# Side-chain replacements in a nanobody directed at ribosomal protein L7

The surface covered by this nanobody (VHH) consists of an exposed β-strand, neighbouring helices and both chain ends of the target, 50S ribosomal protein L7 from Acholeplasmataceae. Every structure and binding effect described here is a computational prediction, not a measurement.

Target sequence: MKRLKDTCSPLNLGLAYRAKKLVHGTENSLTAIKSKQATLVIIAADASANTIKKITDKAQFYQIDYLIGFETKILSKAIGKSNIKVVSLLDEGFKKMFI

Starting binder: DVQLVESGGGLVQPGGSLRLSCAASGRPVSSGATGWFRQAPGKAREFVVAILPSGITLDAVSLEGRFTISRDNAKNTVYLQINSLRPEDTAVYYCASGGNSLTNVPGGQIGLDYWGQGTLVTVSS

This is the structural model for those sequences.
């Protein structure tokens, strides 16, 4: 049985953001996916169906892993922003904290 | 504790259809994400479809929309409808369930804590 890692925490999103290894927002994440700079895309579980499907379809096309998890409030607070529904990690080390 | 039991597998002809069931116990299926994965002989387990607690569904793009997930909360069961079956769909199909988290990474660290034992689907001429 597989479980999320103990390091699967919104606090690590803050670390990634301060390290400049995270971009936020749908458009920035799509750009990071298309350039294959994204290592993991995280989409808020309460994002709209259109947002979730758009991002996951694009991630699958470019073979970028995704995680649907956390809520918009939690993602946003972790990086000191508001209304952030999508973030992309740009670093393999940070990705491994989540999956 | 949470248990998942798949059923409905069997031998089918190419072009046919099949519906698999994932009966859950120990908690409501609507309280977490439920996904279907499959593993063909000699291959890695791969993501097929999932349904989130919200009811939003996701599928693997490579499967071309032939796989549909649905959920019956009254029966505490999740279904996988497989259409236009092909020989390459031959695999053991697993259902898995977890919290609000879902990832498409097979065999990695994912938020799907509970797995069924699998049901075999064989597509032959």
């Amino acid at each position: 049985m597989k479980r999320l890692k103990d390091t699967c925490s919104p606090l690590n999103l803050g670390l990634a953001y301060r390290a400049k290894k995270l971009v936020h927002g749908t458009e920035n994440s799509l750009t990071a996916i298309k350039s294959k700079q994204a290592t993991l895309v995280i989409i808020a579980a309460d994002a709209s169906a259109n947002t979730i499907k758009k991002i996951t379809d694009k991630a699958q096309f470019y073979q970028i892993d995704y995680l649907i998890g956390f809520e918009t409030k939690i993602l946003s607070k972790a990086i000191g922003k508001s209304n952030i529904k999508v973030v992309s990690l740009l670093d393999e080390g940070f990705k491994k904290m989540f999956i | 504790d949470v248990q998942l039991v798949e059923s409905g597998g069997g031998l089918v002809q190419p072009g046919g259809s099949l519906r698999l069931s994932c009966a859950a116990s120990g908690r409501p299926v609507s309280s977490g994400a439920t996904g279907w994965f499959r593993q063909a002989p000699g291959k890695a387990r791969e993501f097929v479809v999932a349904i989130l607690p919200s009811g939003i569904t996701l599928d693997a793009v490579s499967l071309e929309g032939r796989f549909t997930i649905s959920r019956d909360n009254a029966k505490n069961t999740v279904y996988l409808q497989i259409n236009s079956l092909r020989p390459e769909d031959t695999a053991v199909y697993y259902c898995a369930s977890g919290g609000n988290s879902l990832t498409n990474v097979p065999g990695g660290q994912i938020g799907l804590d509970y797995w069924g034992q699998g049901t075999l689907v064989t597509v032959s001429s």

Numbering is sequential along each chain, with no antibody scheme. The binder's CDR3 runs along the target's Tyr66–Ile68 strand, CDR2 meets target Ala49 and Ile68, and the framework reaches target Met1, Asp57 and Gln60. Each variant is made from, and compared with, the current lead, initially the starting binder.

## 1. L52A

Binder Leu52, in CDR2, rests against target Ile68. The predicted binding call for L52A is a loss. The variant cannot be placed reliably on the target, perhaps because a methyl group is too short to cover the isoleucine.

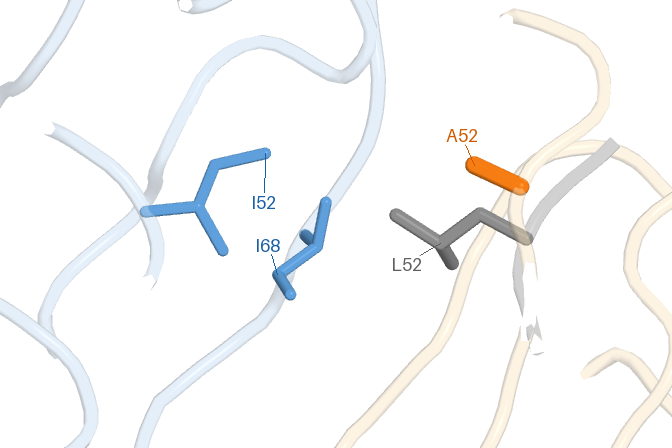
L52A beside target Ile52 and Ile68, with the old side chain gray, the new one orange and target residues blue. The close-ups each come from a single predicted structure, whose polar contacts are dashed; the text counts only contacts that most of the models share.

## 2. L52K + T57I

Alongside Leu52 and its contact with target Ile68, this variant replaces CDR2 Thr57, which grazes target Lys53. The computed verdict is a loss. No dependable pose emerges. A charged lysine plausibly suits the nonpolar Ile68 poorly, although T57I may also contribute.

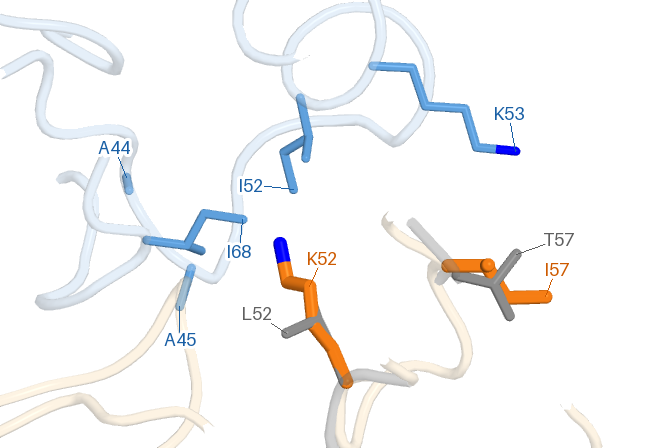
L52K + T57I laid onto the earlier pose, near target Ile52, Lys53 and Ile68.

## 3. D59Y + G107E + G111L + D113V

Binder Asp59 (CDR2) brushes target Gln60. In CDR3, Gly107 skims target Lys2, Asp113 skims Met1 and Arg3, and Gly111 has no persistent partner. In silico, affinity declines relative to the current lead. The binding mode is uncertain, and these marginal contacts do not explain the result.

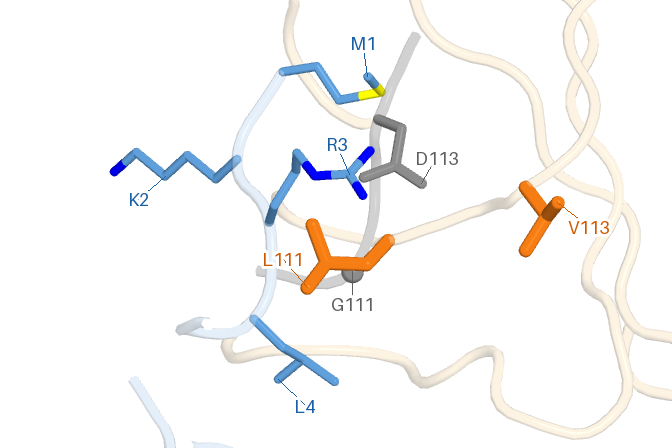
G111L and D113V near target Met1, Lys2, Arg3 and Leu4.

## 4. I56R + S101W

Binder Ile56 (CDR2) lies on target Ala49, while Ser101 (CDR3) sits at the edge of Leu4, Leu67, Ile68 and Gly69. Modelling suggests that the binder loses affinity. Its placement becomes unreliable; either charge beside the alanine or a bulky indole beside the strand could be responsible.

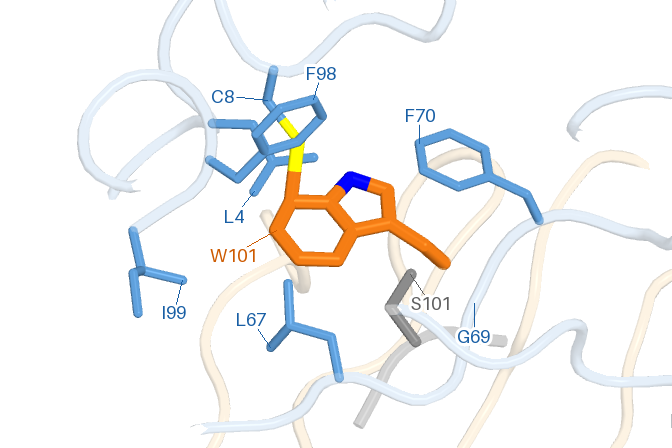
S101W among target Leu4, Leu67, Gly69 and Phe70.

## 5. L58Y + S101D + D113K + Y114M

Binder Leu58 (CDR2) lightly contacts target Ile52, Thr56, Tyr66 and Ile68. In CDR3, Ser101 borders target Leu4 and the strand, and Asp113 and Tyr114 graze the N-terminus. With these replacements, predicted affinity slips. No trustworthy complex results. Aspartate among leucines and lysine near target Arg3 both seem unfavourable, but neither is tested alone.

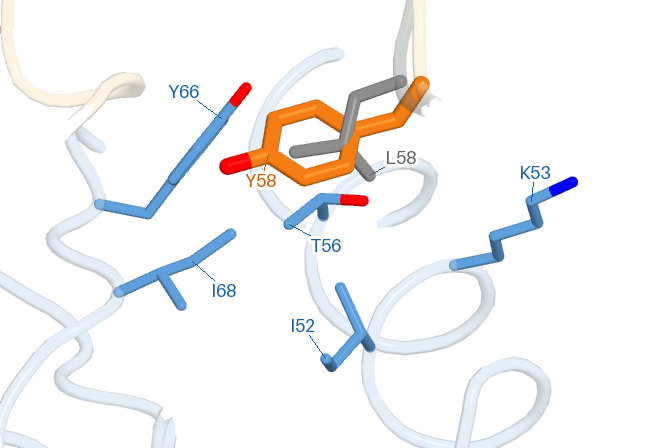
L58Y laid onto the earlier pose, near target Ile52, Thr56, Tyr66 and Ile68.

## 6. L58Q + D59G

Binder Leu58 fringes the largely nonpolar patch around target Ile52 and Tyr66, and Asp59 just reaches Gln60. The computed binding call is a loss. The pose is poorly defined, possibly because glutamine adds polarity to the patch or glycine loosens CDR2.

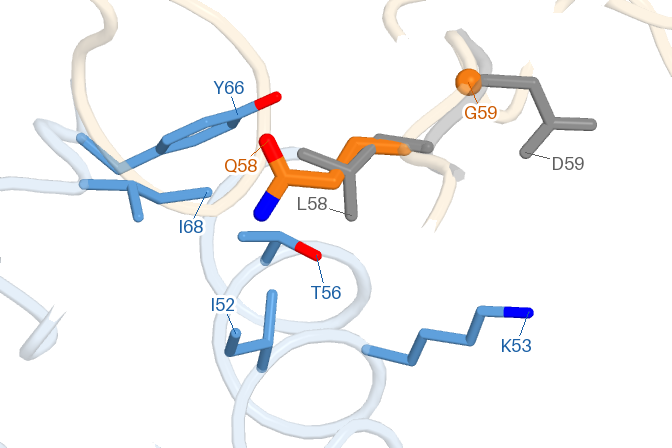
L58Q + D59G laid onto the earlier pose, near target Ile52, Thr56 and Tyr66.

## 7. I56W + D113E

Binder Ile56 covers target Ala49, and Asp113 has glancing contact with Met1 and Arg3. The predicted verdict is a loss. The variant settles into no clear position. Since D113E preserves charge, the much larger tryptophan is the likelier cause, though this is unproven.

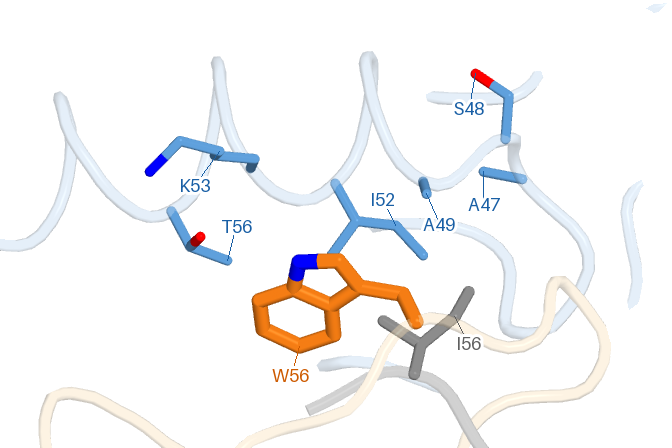
I56W near target Ala49, Ile52 and Lys53.

## 8. L52G + L102I

Both binder leucines engage target Ile68: Leu52 through its side chain, and CDR3 Leu102 through a main-chain hydrogen bond. In silico, affinity falls below that of the current lead. The docking is uncertain. Glycine removes the side chain altogether, so the loss may resemble that of L52A, leaving the effect of L102I unknown.

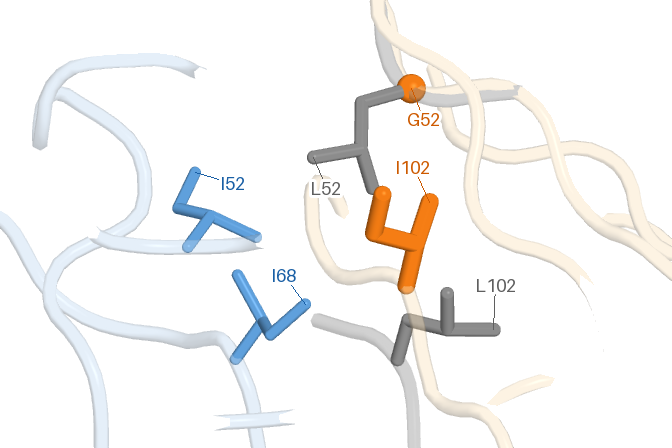
L52G + L102I laid onto the earlier pose, beside target Ile52 and Ile68.

## 9. G32L + T103F + N104I + P106L

Binder Thr103 and Asn104 both hydrogen-bond to the backbone of target Tyr66, and lie against Leu67 and Tyr66, respectively. Gly32 (CDR1) and Pro106 (CDR3) make no lasting contact. Modelling suggests that the binder gains affinity, and this variant becomes the current lead.

Phe103 now covers target Tyr66, Leu67 and Ile99. Ile104 lies against Tyr66 and pairs with it backbone to backbone. Leu106 meets target Gln63 and forms a main-chain hydrogen bond to Asp65. Leu32 remains off the interface, and framework Val61 loses its packing against target Gln60. The gain probably reflects added hydrophobic burial along a hydrogen-bonded strand edge, but no single replacement can be credited.

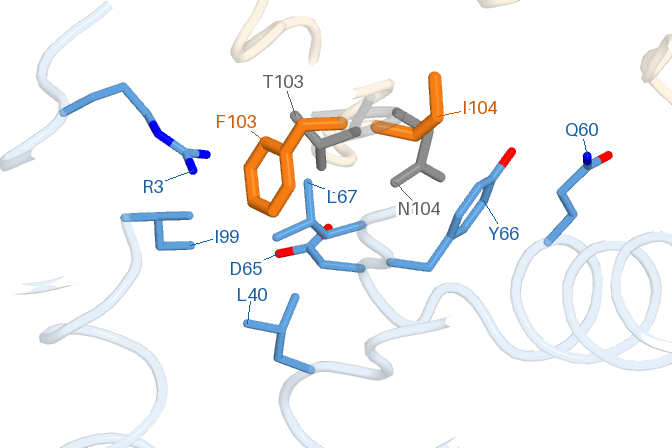
T103F and N104I against target Asp65, Tyr66, Leu67 and Ile99.

## 10. L106F

Binder Leu106 touches target Gln63 and hydrogen-bonds through its backbone to Asp65. Where L106F is made, predicted affinity climbs sharply, and the variant is carried forward.

Phe106 keeps that hydrogen bond and spreads across target Gln60, Gln63, Ile64, Asp65 and Tyr66. Binder Leu102 and Val105 also settle against target Ile68 and Asp65, respectively. The flat ring appears to fill the site between helix and strand better than leucine, helping to seat the rest of the loop. Here the effect belongs to one replacement.

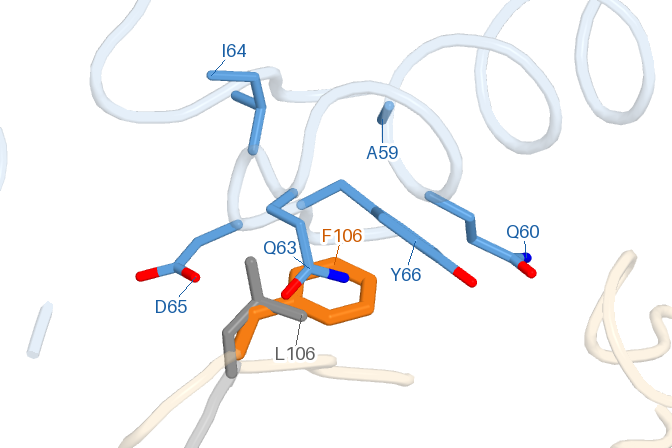
L106F among target Gln60, Gln63, Ile64, Asp65 and Tyr66.

## 11. S101P

Binder Ser101 makes only faint contact with target Leu67, Ile68 and Gly69. The predicted binding call for S101P is a large loss. Pro101 reaches target Leu4, but binder Leu102 and Phe103 lose their packing on Ile68 and Tyr66, and Ile104 loses its backbone bond to Tyr66. Proline's constrained backbone probably pulls CDR3 out of alignment with the strand.

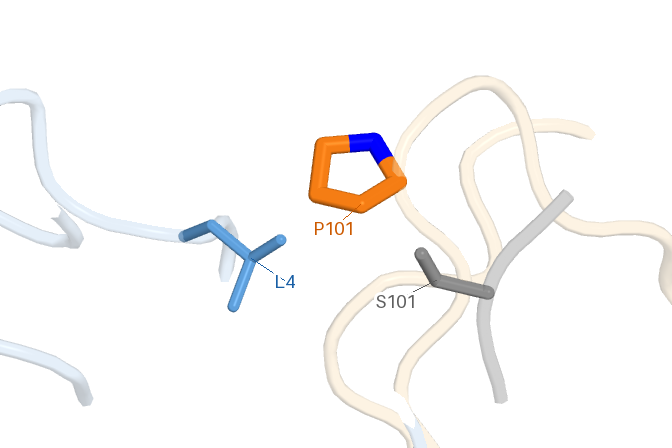
S101P near target Leu4, with the old binder laid onto the new pose.

## 12. L102F + F106W

Binder Leu102 both hydrogen-bonds to and rests on target Ile68, while Phe106 spans the site from Gln60 to Tyr66. The computed verdict is a heavy loss.

The pose shifts. Phe102 moves to target Leu4, Leu67, Gly69 and Phe70, and Trp106 touches only Asp65 and Ile99. Binder Phe103 takes over the backbone bond to Ile68, leaving Leu67 and Ile99, and Ile104 loses its bond to Tyr66. One or both larger rings seem to force the loop out of register.

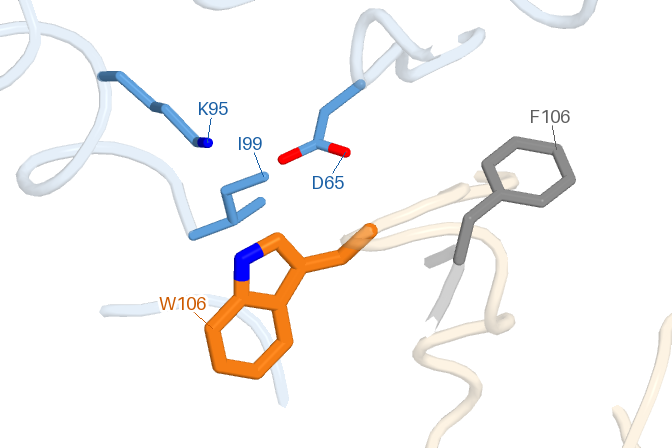
F106W near target Asp65, Lys95 and Ile99, with the old binder laid onto the new pose.

## 13. P28T + I104L + F106S + G111L

Binder Ile104 pairs with target Tyr66, and Phe106 fills the adjoining site. Gly111 skims target Lys2 and Arg3, and Pro28 (CDR1) has no stable contact. In silico, affinity drops far below that of the current lead.

Leu104 preserves the Tyr66 interactions, Leu111 leans on Lys2 and Arg3, and Thr28 stays clear. Ser106 adds a hydrogen bond to target Asp65 but packs only against Gln63, and binder Leu102 loses its packing on Ile68. Removal of the ring is the likeliest cause, suggesting that a polar bond does not make up for its coverage.

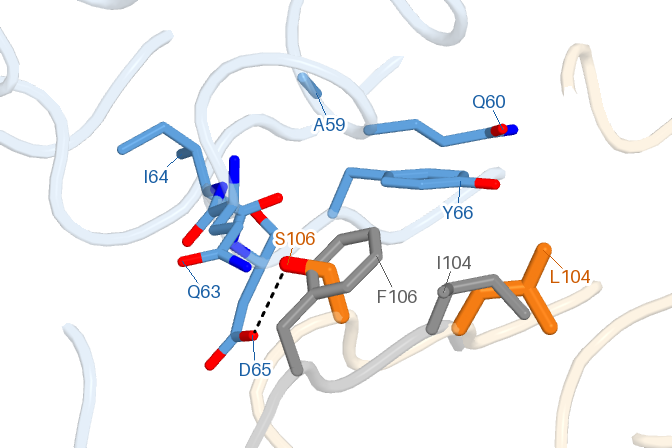
F106S and I104L near target Gln60, Gln63, Asp65 and Tyr66.

## 14. L52F + V105W

Binder Leu52 contacts target Ile68, and CDR3 Val105 lies against Asp65. Modelling suggests that the binder loses much of its affinity. No credible pose remains. Either aromatic side chain may be too large for a space that an aliphatic one already fills.

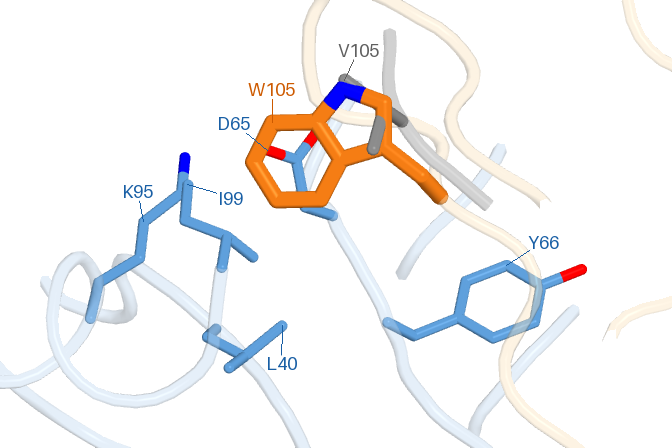
V105W laid onto the earlier pose, near target Leu40, Asp65, Lys95 and Ile99.

## 15. S101I + F103M

Binder Ser101 only brushes target Leu67, Ile68 and Gly69, while Phe103 covers Leu40, Tyr66, Leu67 and Ile99. With this pair, predicted affinity rises, and the variant becomes the current lead.

Ile101 nestles against target Leu4 and Leu67, and Met103 bridges Leu4 and Ile99. Isoleucine suits an extended backbone, unlike proline's fixed ring, and is uncharged and smaller than tryptophan. Flexible methionine may make room for it. Their separate contributions are unresolved.

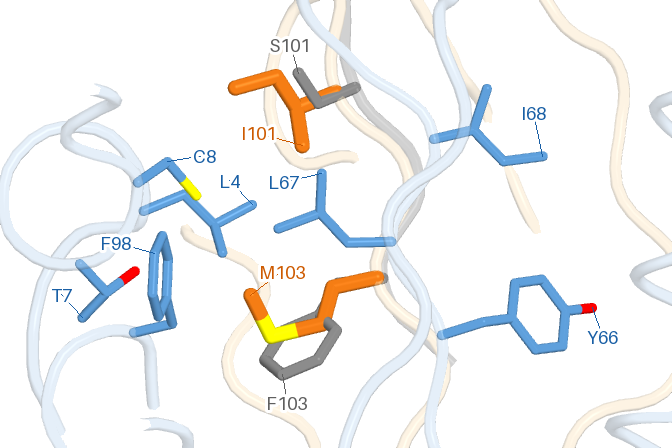
S101I + F103M near target Leu4, Tyr66, Leu67 and Ile68.

## 16. M103F + F106L

Binder Met103 touches target Leu4 and Ile99, and Phe106 contacts Gln60 and Gln63 through Tyr66. The computed binding call is a large loss. Phe103 keeps methionine's partners and adds Leu67, and binder Ile56 gains target Ile52. Leu106, however, retains only Gln63 and the backbone bond to Asp65. This reverses the change isolated in variant 10, so F106L probably accounts for most of the decline.

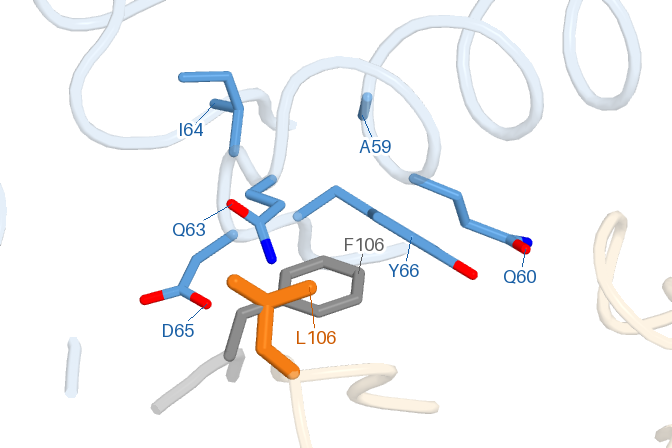
F106L near target Gln60, Gln63, Ile64, Asp65 and Tyr66.

## The best design

Variant 15 is the best overall, carrying G32L + S101I + T103M + N104I + P106F relative to the start. It is predicted to bind far better than the starting binder, with a confidently modelled interface.

Final binder: DVQLVESGGGLVQPGGSLRLSCAASGRPVSSLATGWFRQAPGKAREFVVAILPSGITLDAVSLEGRFTISRDNAKNTVYLQINSLRPEDTAVYYCASGGNILMIVFGGQIGLDYWGQGTLVTVSS

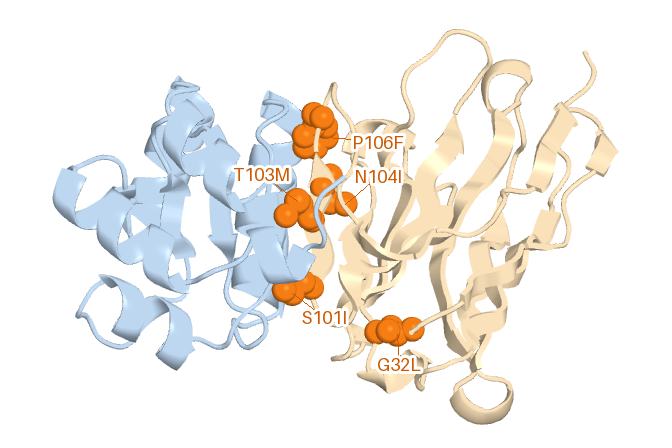
The final complex, with the target pale blue, the binder pale orange and side chains that differ from the start as orange spheres.

## What the predictions favour on this target

The predictions favour a hydrophobic CDR3 paired with the target's strand, through backbone bonds from binder Leu102 to target Ile68 and from Ile104 to Tyr66. The clearest side-chain preference is phenylalanine at binder position 106, between target Gln60 and Tyr66. Leucine covers less, and variants with serine or tryptophan there fare much worse. Medium-sized nonpolar residues at binder positions 101 and 103, isoleucine and methionine together, suit the patch of target Leu4, Leu67 and Ile99.

Around this core, the models favour keeping binder Leu52 on target Ile68, Ile56 on Ala49, Val105 on Asp65, and Asp113 beside Arg3 and the Leu4 backbone, though most of these are altered only in combination. The features to avoid are proline at binder position 101, truncation of Leu52 and, less certainly, charge against the nonpolar patches or bulky rings that may crowd CDR2 or push CDR3 out of register.